Designing a minibinder against TsaE

The surface this binder covers runs from a largely hydrophobic helical patch, bordered by acidic side chains, across a loop to an exposed strand. It belongs to the bacterial tRNA threonylcarbamoyladenosine biosynthesis protein TsaE. All structures and binding effects described here come from computation, and none has been measured.

Target sequence: MNLLLKSPAATRRLGLKLGAAIEPGDFIALTGDLGAGKTVLVKAIAEGAKVPEPATSPTFALVNVYRGRIQLQHLDLYRLTGPAELFALGFDDLLAEPAATVCEWAEKAEKALPKDRLDIALEHAGPRSRKARLTATGERGERLLKAATTR

Starting 90-residue binder: MSEDEAREEEELFARYEEFRLATRRNIRAQAARLDNPSDAAYQAVIETYEEMIELYERFGPEVLGPEALPELRERLERTREALERYRASQ

Predicted starting complex, target first:
Amino acid sequence: MNLLLKSPAATRRLGLKLGAAIEPGDFIALTGDLGAGKTVLVKAIAEGAKVPEPATSPTFALVNVYRGRIQLQHLDLYRLTGPAELFALGFDDLLAEPAATVCEWAEKAEKALPKDRLDIALEHAGPRSRKARLTATGERGERLLKAATTR
Amino acid sequence: MSEDEAREEEELFARYEEFRLATRRNIRAQAARLDNPSDAAYQAVIETYEEMIELYERFGPEVLGPEALPELRERLERTREALERYRASQ
Repeated sequence: MNLLLKSPAATRRLGLKLGAAIEPGDFIALTGDLGAGKTVLVKAIAEGAKVPEPATSPTFALVNVYRGRIQLQHLDLYRLTGPAELFALGFDDLLAEPAATVCEWAEKAEKALPKDRLDIALEHAGPRSRKARLTATGERGERLLKAATTR
Repeated sequence: MSEDEAREEEELFARYEEFRLATRRNIRAQAARLDNPSDAAYQAVIETYEEMIELYERFGPEVLGPEALPELRERLERTREALERYRASQ
């Protein structure tokens, strides 16, 4: 599924839909270059999940934990150097928590990503516009994709 | 694989395992504080960051890379500040 996000407001609306739909066990994998809108999207997801504070991107792959309608776990793998580091950061344990997870720079996790997930690849389309490619895998991924693209 | 190489891998895995368990404690402490704030809940989060910093200082950047330590220190300080705000609000 490909979406044109004409402005940051469109990115925010996508995030609000996802945030309203996330459930414990859900995983959203975000990819895209610096400035492609991943953090804007995460902030909107947290807002849609009724997290009362603004989400901020971690400066390293340590987990930020938020509480809204459900527990939301946010991590950014930009500085990850390999799979041993990912293990030491407790990635698998994080996936076992009763929480939804949003992961920036998710390609760094490679084969460690859960099979049942939603992938969102963000690309620049103009100074204020972005393209979002959404790919669902498994039941949780498909439910999230439906929520993002209906209504 | 030589006996020396096998021993070195086992020791490195033990370091990764210690960090993994410390991170799991931190995630759970963060969640518990958000669910039921209290002095004890904030202190538990602080203690998990202190534990992770101690492990990092002992094992070095081999496990988490050089940028982890500044981030852990910043999170510890933010949590201490959040505890002070919590106390002031009680």

The binder meets the target mainly through helix 1, helix 3 and the loop leading into helix 3. Each candidate makes substitutions in the best binder so far, called the baseline.

What happens with Y16R, at a helix 1 position where tyrosine lies against target A84, F87 and A88? The candidate outperforms the starting design in silico and becomes the baseline. Arginine touches the same three residues, probably through its hydrocarbon stem. Binder E17 gains contact with target F87, while binder Q30 loses its hydrogen bonds to the target backbone. These contacts do not clearly explain the gain.

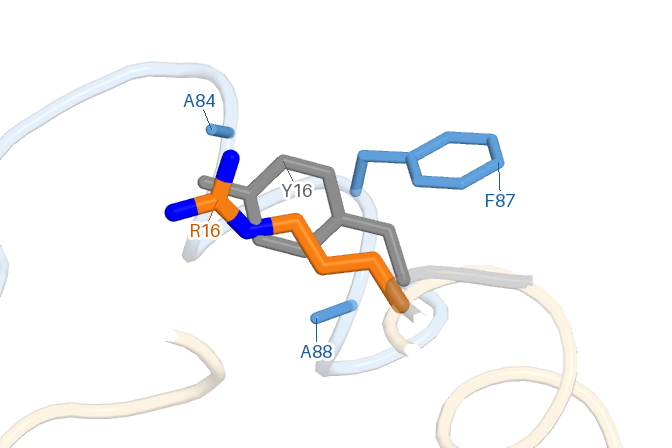
Y16R beside target A84, F87 and A88, with the old side chain gray, the new one orange and target residues blue. The close-ups each come from a single predicted structure, whose polar contacts are dashed; the text follows the consensus of the predictions, so the two can differ.

How do R28Q, M52F, L64T and R75Y fare together? Binder R28 pairs with target E97, M52 in helix 2 grazes target L62, and loop residue L64 touches target F60, A88 and L89. R75 in helix 3 hydrogen-bonds to target N64 and the backbone of target L62 and V63.

The result is expected to be a far weaker binder, so the baseline stays. F52 meets target L62, but Q28 loses the salt bridge and T64 the hydrophobic contacts. Y75 keeps the bond to target N64 but makes none to the backbone. Any of these losses could contribute.

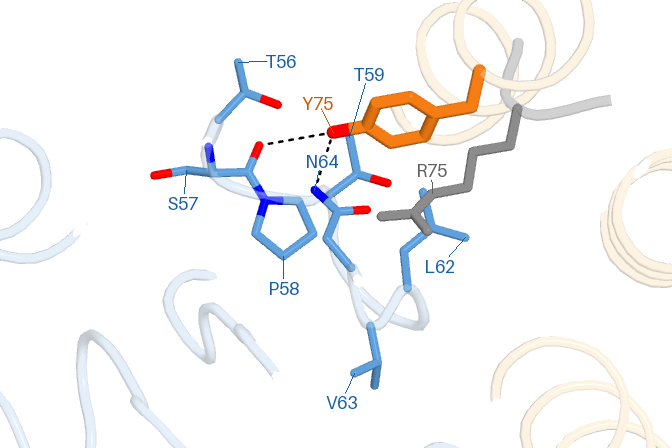
R75Y with nearby target residues including P58, L62, V63 and N64.

What follows from E17N, T23S and I27V in helix 1, where the old residues touch target F87, L89 and V63, respectively? By the model, this candidate is more likely to bind, and all three substitutions carry forward. N17 still touches target F87, S23 hydrogen-bonds to the backbone of target L89, and V27 reaches target L94 as well as V63. Binder Q30 regains its backbone bonds. Smaller side chains may let the helix settle better, though none is tested alone.

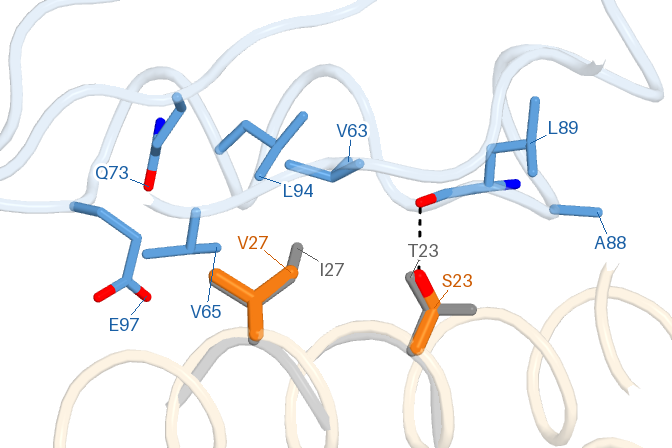
I27V and T23S with target V63, L89, L94 and their neighbours.

What do F13T, R20F and E67D do? Binder F13 rests on target F87, and E67 in helix 3 pairs with target R79. R20 in helix 1 lies along target F87, A88 and G90 and forms a salt bridge with target D93.

The candidate underperforms in silico and is set aside. The binder shifts on the target, placing F20 against target L62, L80, E85 and A88. T13 has no lasting contact, D67 touches target F60 instead, and binder R16 leaves its patch. Losing the arginine at 20 plausibly removes an anchor.

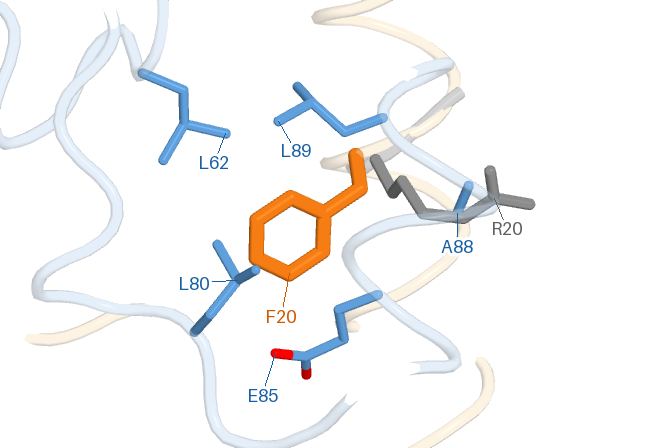
R20F with target L62, L80, E85, A88 and L89, the old binder laid onto the new pose.

How does R24K affect a helix 1 position that forms a salt bridge with target D93? Predicted binding is about the same, and the baseline keeps arginine. Lysine preserves the bridge, suggesting that either positive side chain serves here.

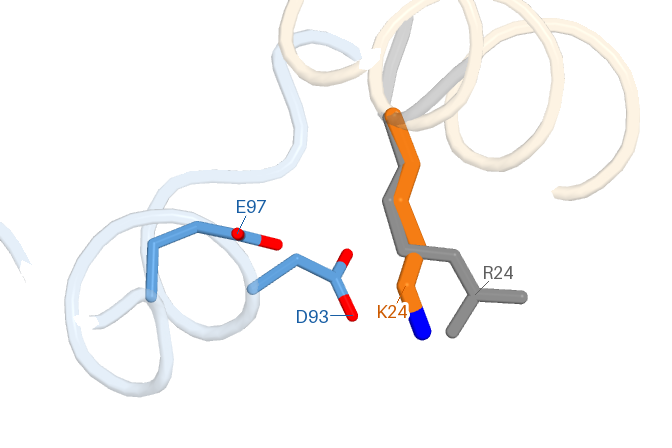
R24K beside target D93 and E97.

What about F19V, R24Y, V63Y and L64N? Binder F19 touches target A88, and R24 pairs with target D93. In the binder's loop, V63 skims target E85 and A88, while L64 contacts target F60, E85 and L89.

The model makes this combination less likely to bind, and it is dropped. V19 and Y63 touch target A88, Y24 hydrogen-bonds to target E97, and N64 to target E85. The new bonds may not repay the lost salt bridge and leucine contact.

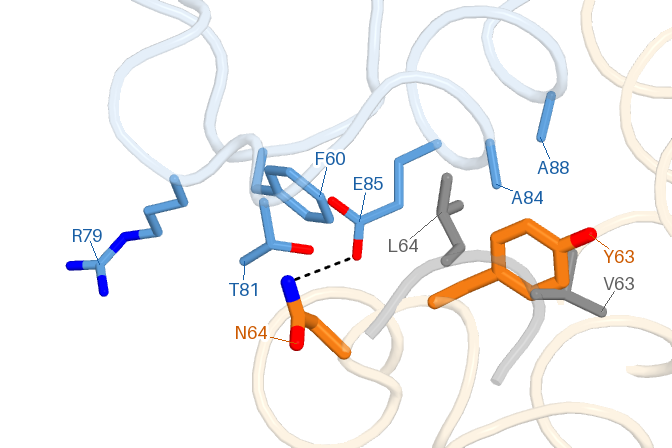
L64N and V63Y near target F60, E85 and A88, the old binder laid onto the new pose.

Where do R20D, V27F, M52V and R75T lead? Binder R20 pairs with target D93, V27 touches target V63 and L94, M52 brushes target L62, and R75 bonds to the target's L62 to N64 stretch.

A weaker binder is expected, and the baseline stands. The pose moves, leaving D20 paired with target R79 but close to the like charge of target E85. F27 spreads over more surface and V52 meets target L62, while T75 loses touch with the target. Removing both arginines probably outweighs the added packing.

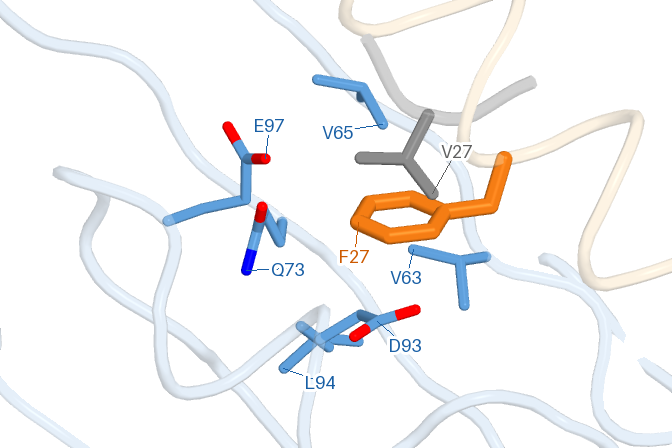
V27F among target V63, V65, Q73, D93, L94 and E97.

What is the effect of R16W, R28N and E67F? Binder R16 covers target A84, F87 and A88, while R28 and E67 form salt bridges with target E97 and R79, respectively.

This candidate underperforms by a wide margin in silico and is discarded. W16 covers the same patch and F67 lies against target F60 and R79, but both bridges disappear, and binder L64 loses contact with target F60 and E85. The lost charge pairs may matter, though their effect cannot be separated from the tryptophan's.

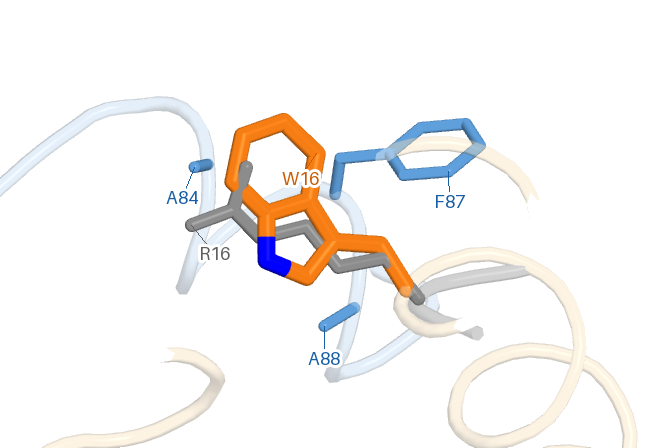
R16W beside target A84, F87 and A88.

What does F13Y change, where a helix 1 ring leans on target F87? The model sees little difference, so phenylalanine stays. Tyrosine makes the same contact, and its hydroxyl appears to add nothing.

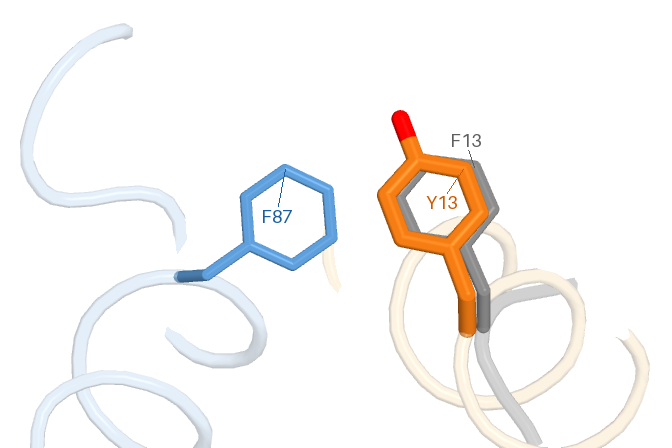
F13Y next to target F87.

How does a candidate with V27T, V63I and E71Y compare? Binder V27 touches target V63 and L94, and the binder's own V63 grazes target E85 and A88. E71 in helix 3 hydrogen-bonds to target T59 while lying against target F60 and L62.

It is less likely to bind, by the model, and is not kept. T27 retains only target L94, and I63 remains peripheral. Y71 touches the same residues without the hydrogen bond, and binder R75 loses its hold on target L62. Lost hydrogen bonds or added polarity at 27 could be responsible.

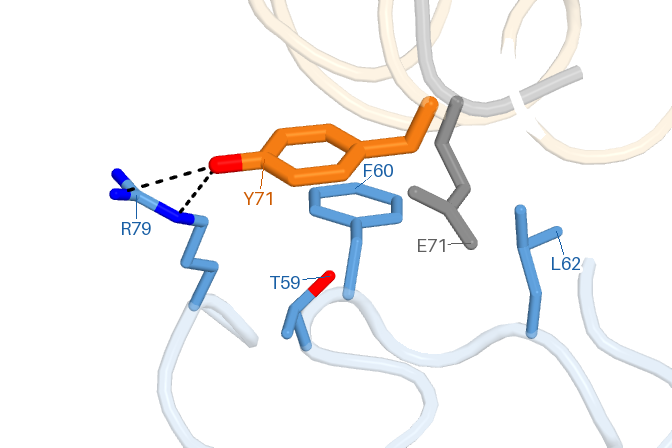
E71Y with target T59, F60, L62 and R79.

What does R20Q do alone, replacing the arginine that lies along target F87, A88 and G90 and pairs with target D93? The candidate is expected to be a weaker binder, so R20 remains. Glutamine keeps the contacts with target F87 and A88, including a backbone hydrogen bond, but offers target D93 only a neutral hydrogen bond. This suggests that arginine's charge and reach matter, consistent with the phenylalanine and aspartate candidates.

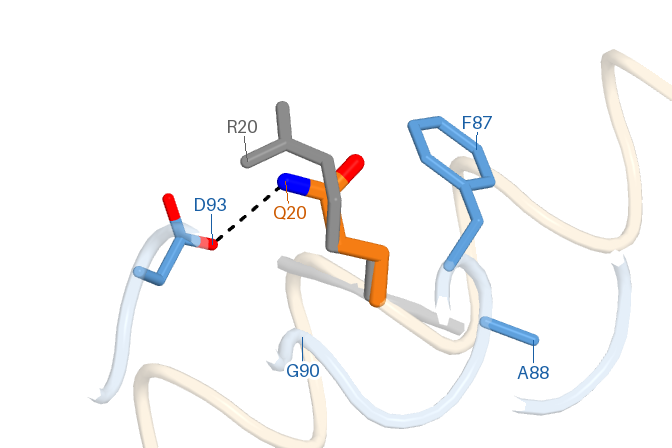
R20Q with target F87, A88, G90 and D93.

What comes of L72W, at a helix 3 position touching target L62? It performs about level with the baseline in silico and is not adopted. Tryptophan contacts target A61 and L62 and bonds to the backbone of target F60, but binder R75 loses its bond to target L62, and binder L64 leaves target L89. Gains and losses may cancel.

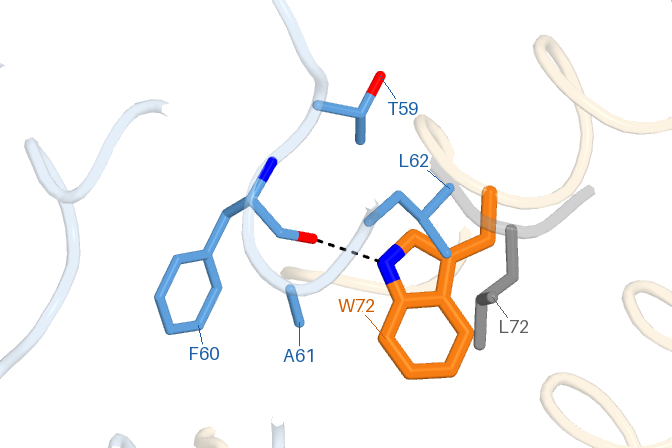
L72W beside target T59, F60, A61 and L62.

How do F13G, F19K, L64Y and A68L play out? Binder F13, F19 and A68 touch target F87, A88 and F60, respectively, and L64 contacts target F60, E85 and L89.

Expected binding hardly moves, and the baseline is unchanged. G13 and Y64 make no lasting contact, K19 still touches target A88, and L68 moves to target L62. These positions seem tolerant, although the contacts do not explain why the losses cost so little.

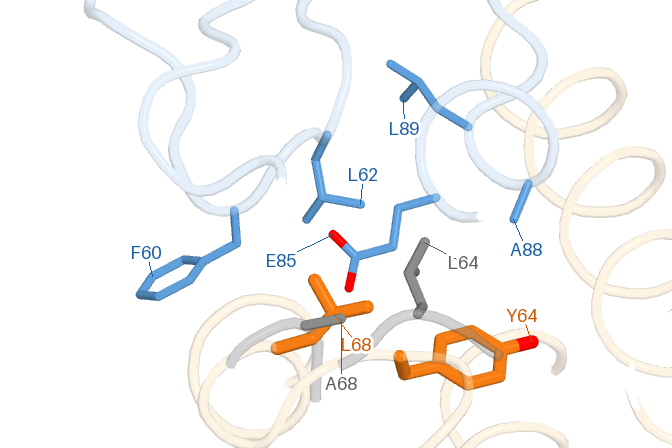
L64Y and A68L with target F60, L62, E85, A88 and L89.

What results from L34M, V63F, L64M and E67D? Binder L34 in helix 1 lies on the target strand at V65, Y66 and R67. Binder V63 skims target E85 and A88, L64 touches target F60, E85 and L89, and E67 pairs with target R79.

By the model, the candidate is about as likely to bind as the baseline, which stays. M34 keeps the strand contacts and D67 the salt bridge. M64 moves to target A61 and A88, F63 finds no regular partner, and binder Q30 loses its backbone bonds. Similar chemistry at 34, 64 and 67 may account for the tolerance.

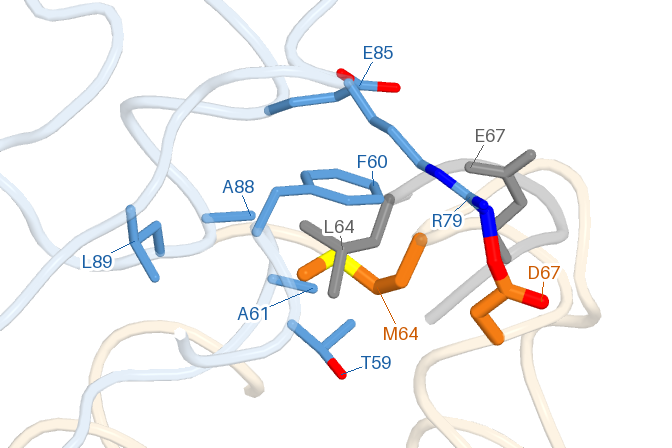
L64M and E67D near target F60, A61, R79 and A88.

What happens when E67R reverses the charge of the residue paired with target R79? Predicted binding is essentially unchanged, and glutamate is retained. The new arginine still touches target R79 despite their like charges. The bridge therefore seems to contribute little, so its loss is an unlikely sole cause of the large drop in the candidate containing E67F.

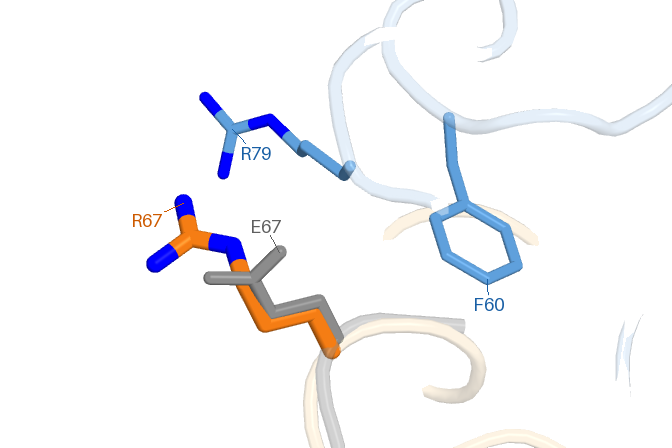
E67R beside target F60 and R79.

How do R16V, A31T and R75F fare? Binder R16 covers target A84, F87 and A88, A31 in helix 1 grazes target V65 and Q71, and R75 hydrogen-bonds to target L62, V63 and N64.

A much weaker binder is expected, and the substitutions are dropped. V16 keeps the patch and T31 bonds to target Q71, but binder R24 loses its salt bridge. F75 lies against target P58, L62 and N64 with a ring that cannot donate hydrogen bonds. As with tyrosine and threonine there, the missing backbone bonds are a plausible cause, though not an isolated one.

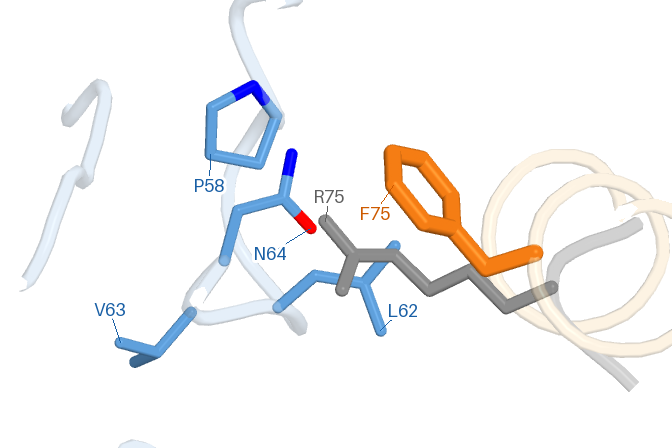
R75F with target P58, L62, V63 and N64.

What do L12A, Q30R, G65S and E71D bring? In helix 1, binder L12 has no regular target partner, and Q30 bonds to the backbone of target V63 and V65. Loop residue G65 brushes target E85, and E71 bonds to target T59 while touching target F60 and L62.

The candidate outperforms the baseline in silico and replaces it. S65 touches target F60 and bonds through its own backbone to target E85. D71 preserves the glutamate's contacts, R30 keeps only the bond to target V63, and A12 stays off the interface. A better-seated loop may help, but no single substitution can take the credit.

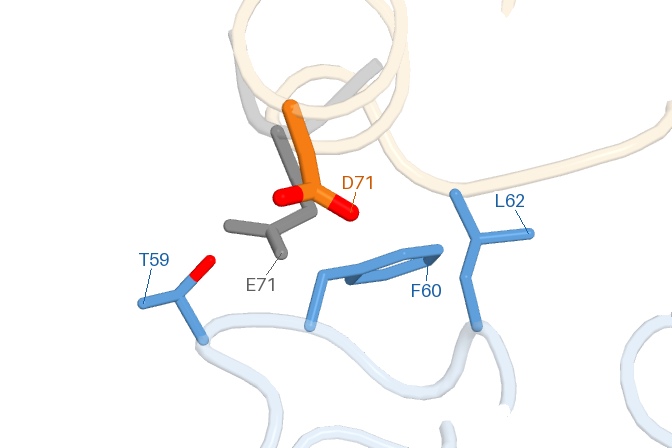
E71D beside target T59, F60 and L62.

This candidate is the best overall and is expected to be a far stronger binder than the starting design. It carries L12A, Y16R, E17N, T23S, I27V, Q30R, G65S and E71D.

Final sequence: MSEDEAREEEEAFARRNEFRLASRRNVRARAARLDNPSDAAYQAVIETYEEMIELYERFGPEVLSPEALPDLRERLERTREALERYRASQ

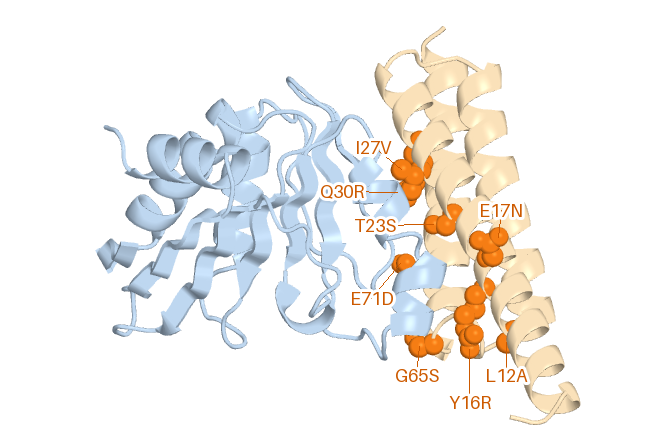
The final complex, with the target pale blue, the binder pale orange and side chains that differ from the start as orange spheres.

Against TsaE, the predictions favor a helix 1 that covers target A84, F87 and A88 and presents positive charges to target D93 and E97. Single substitutions support arginine over tyrosine at binder position 16 and over glutamine at 20, while 24 accepts arginine or lysine. Grouped substitutions give less direct support for arginine at 28, serine at 23 and a small hydrophobic residue at 27. Leucine or methionine at 34 covers the target strand.

Along the target's T59 to N64 stretch, the predictions favor hydrogen bonding: arginine at binder position 75 for the exposed backbone and an acidic residue at 71 for target T59, with serine at 65 possibly helping nearby. Binder positions 13, 67 and 72 allow some variation. They argue against removing the positive charge at 20 and, less directly, against trading the charged side chains at 16, 24, 71 or 75 for aromatic rings, even where a ring touches as much of the target.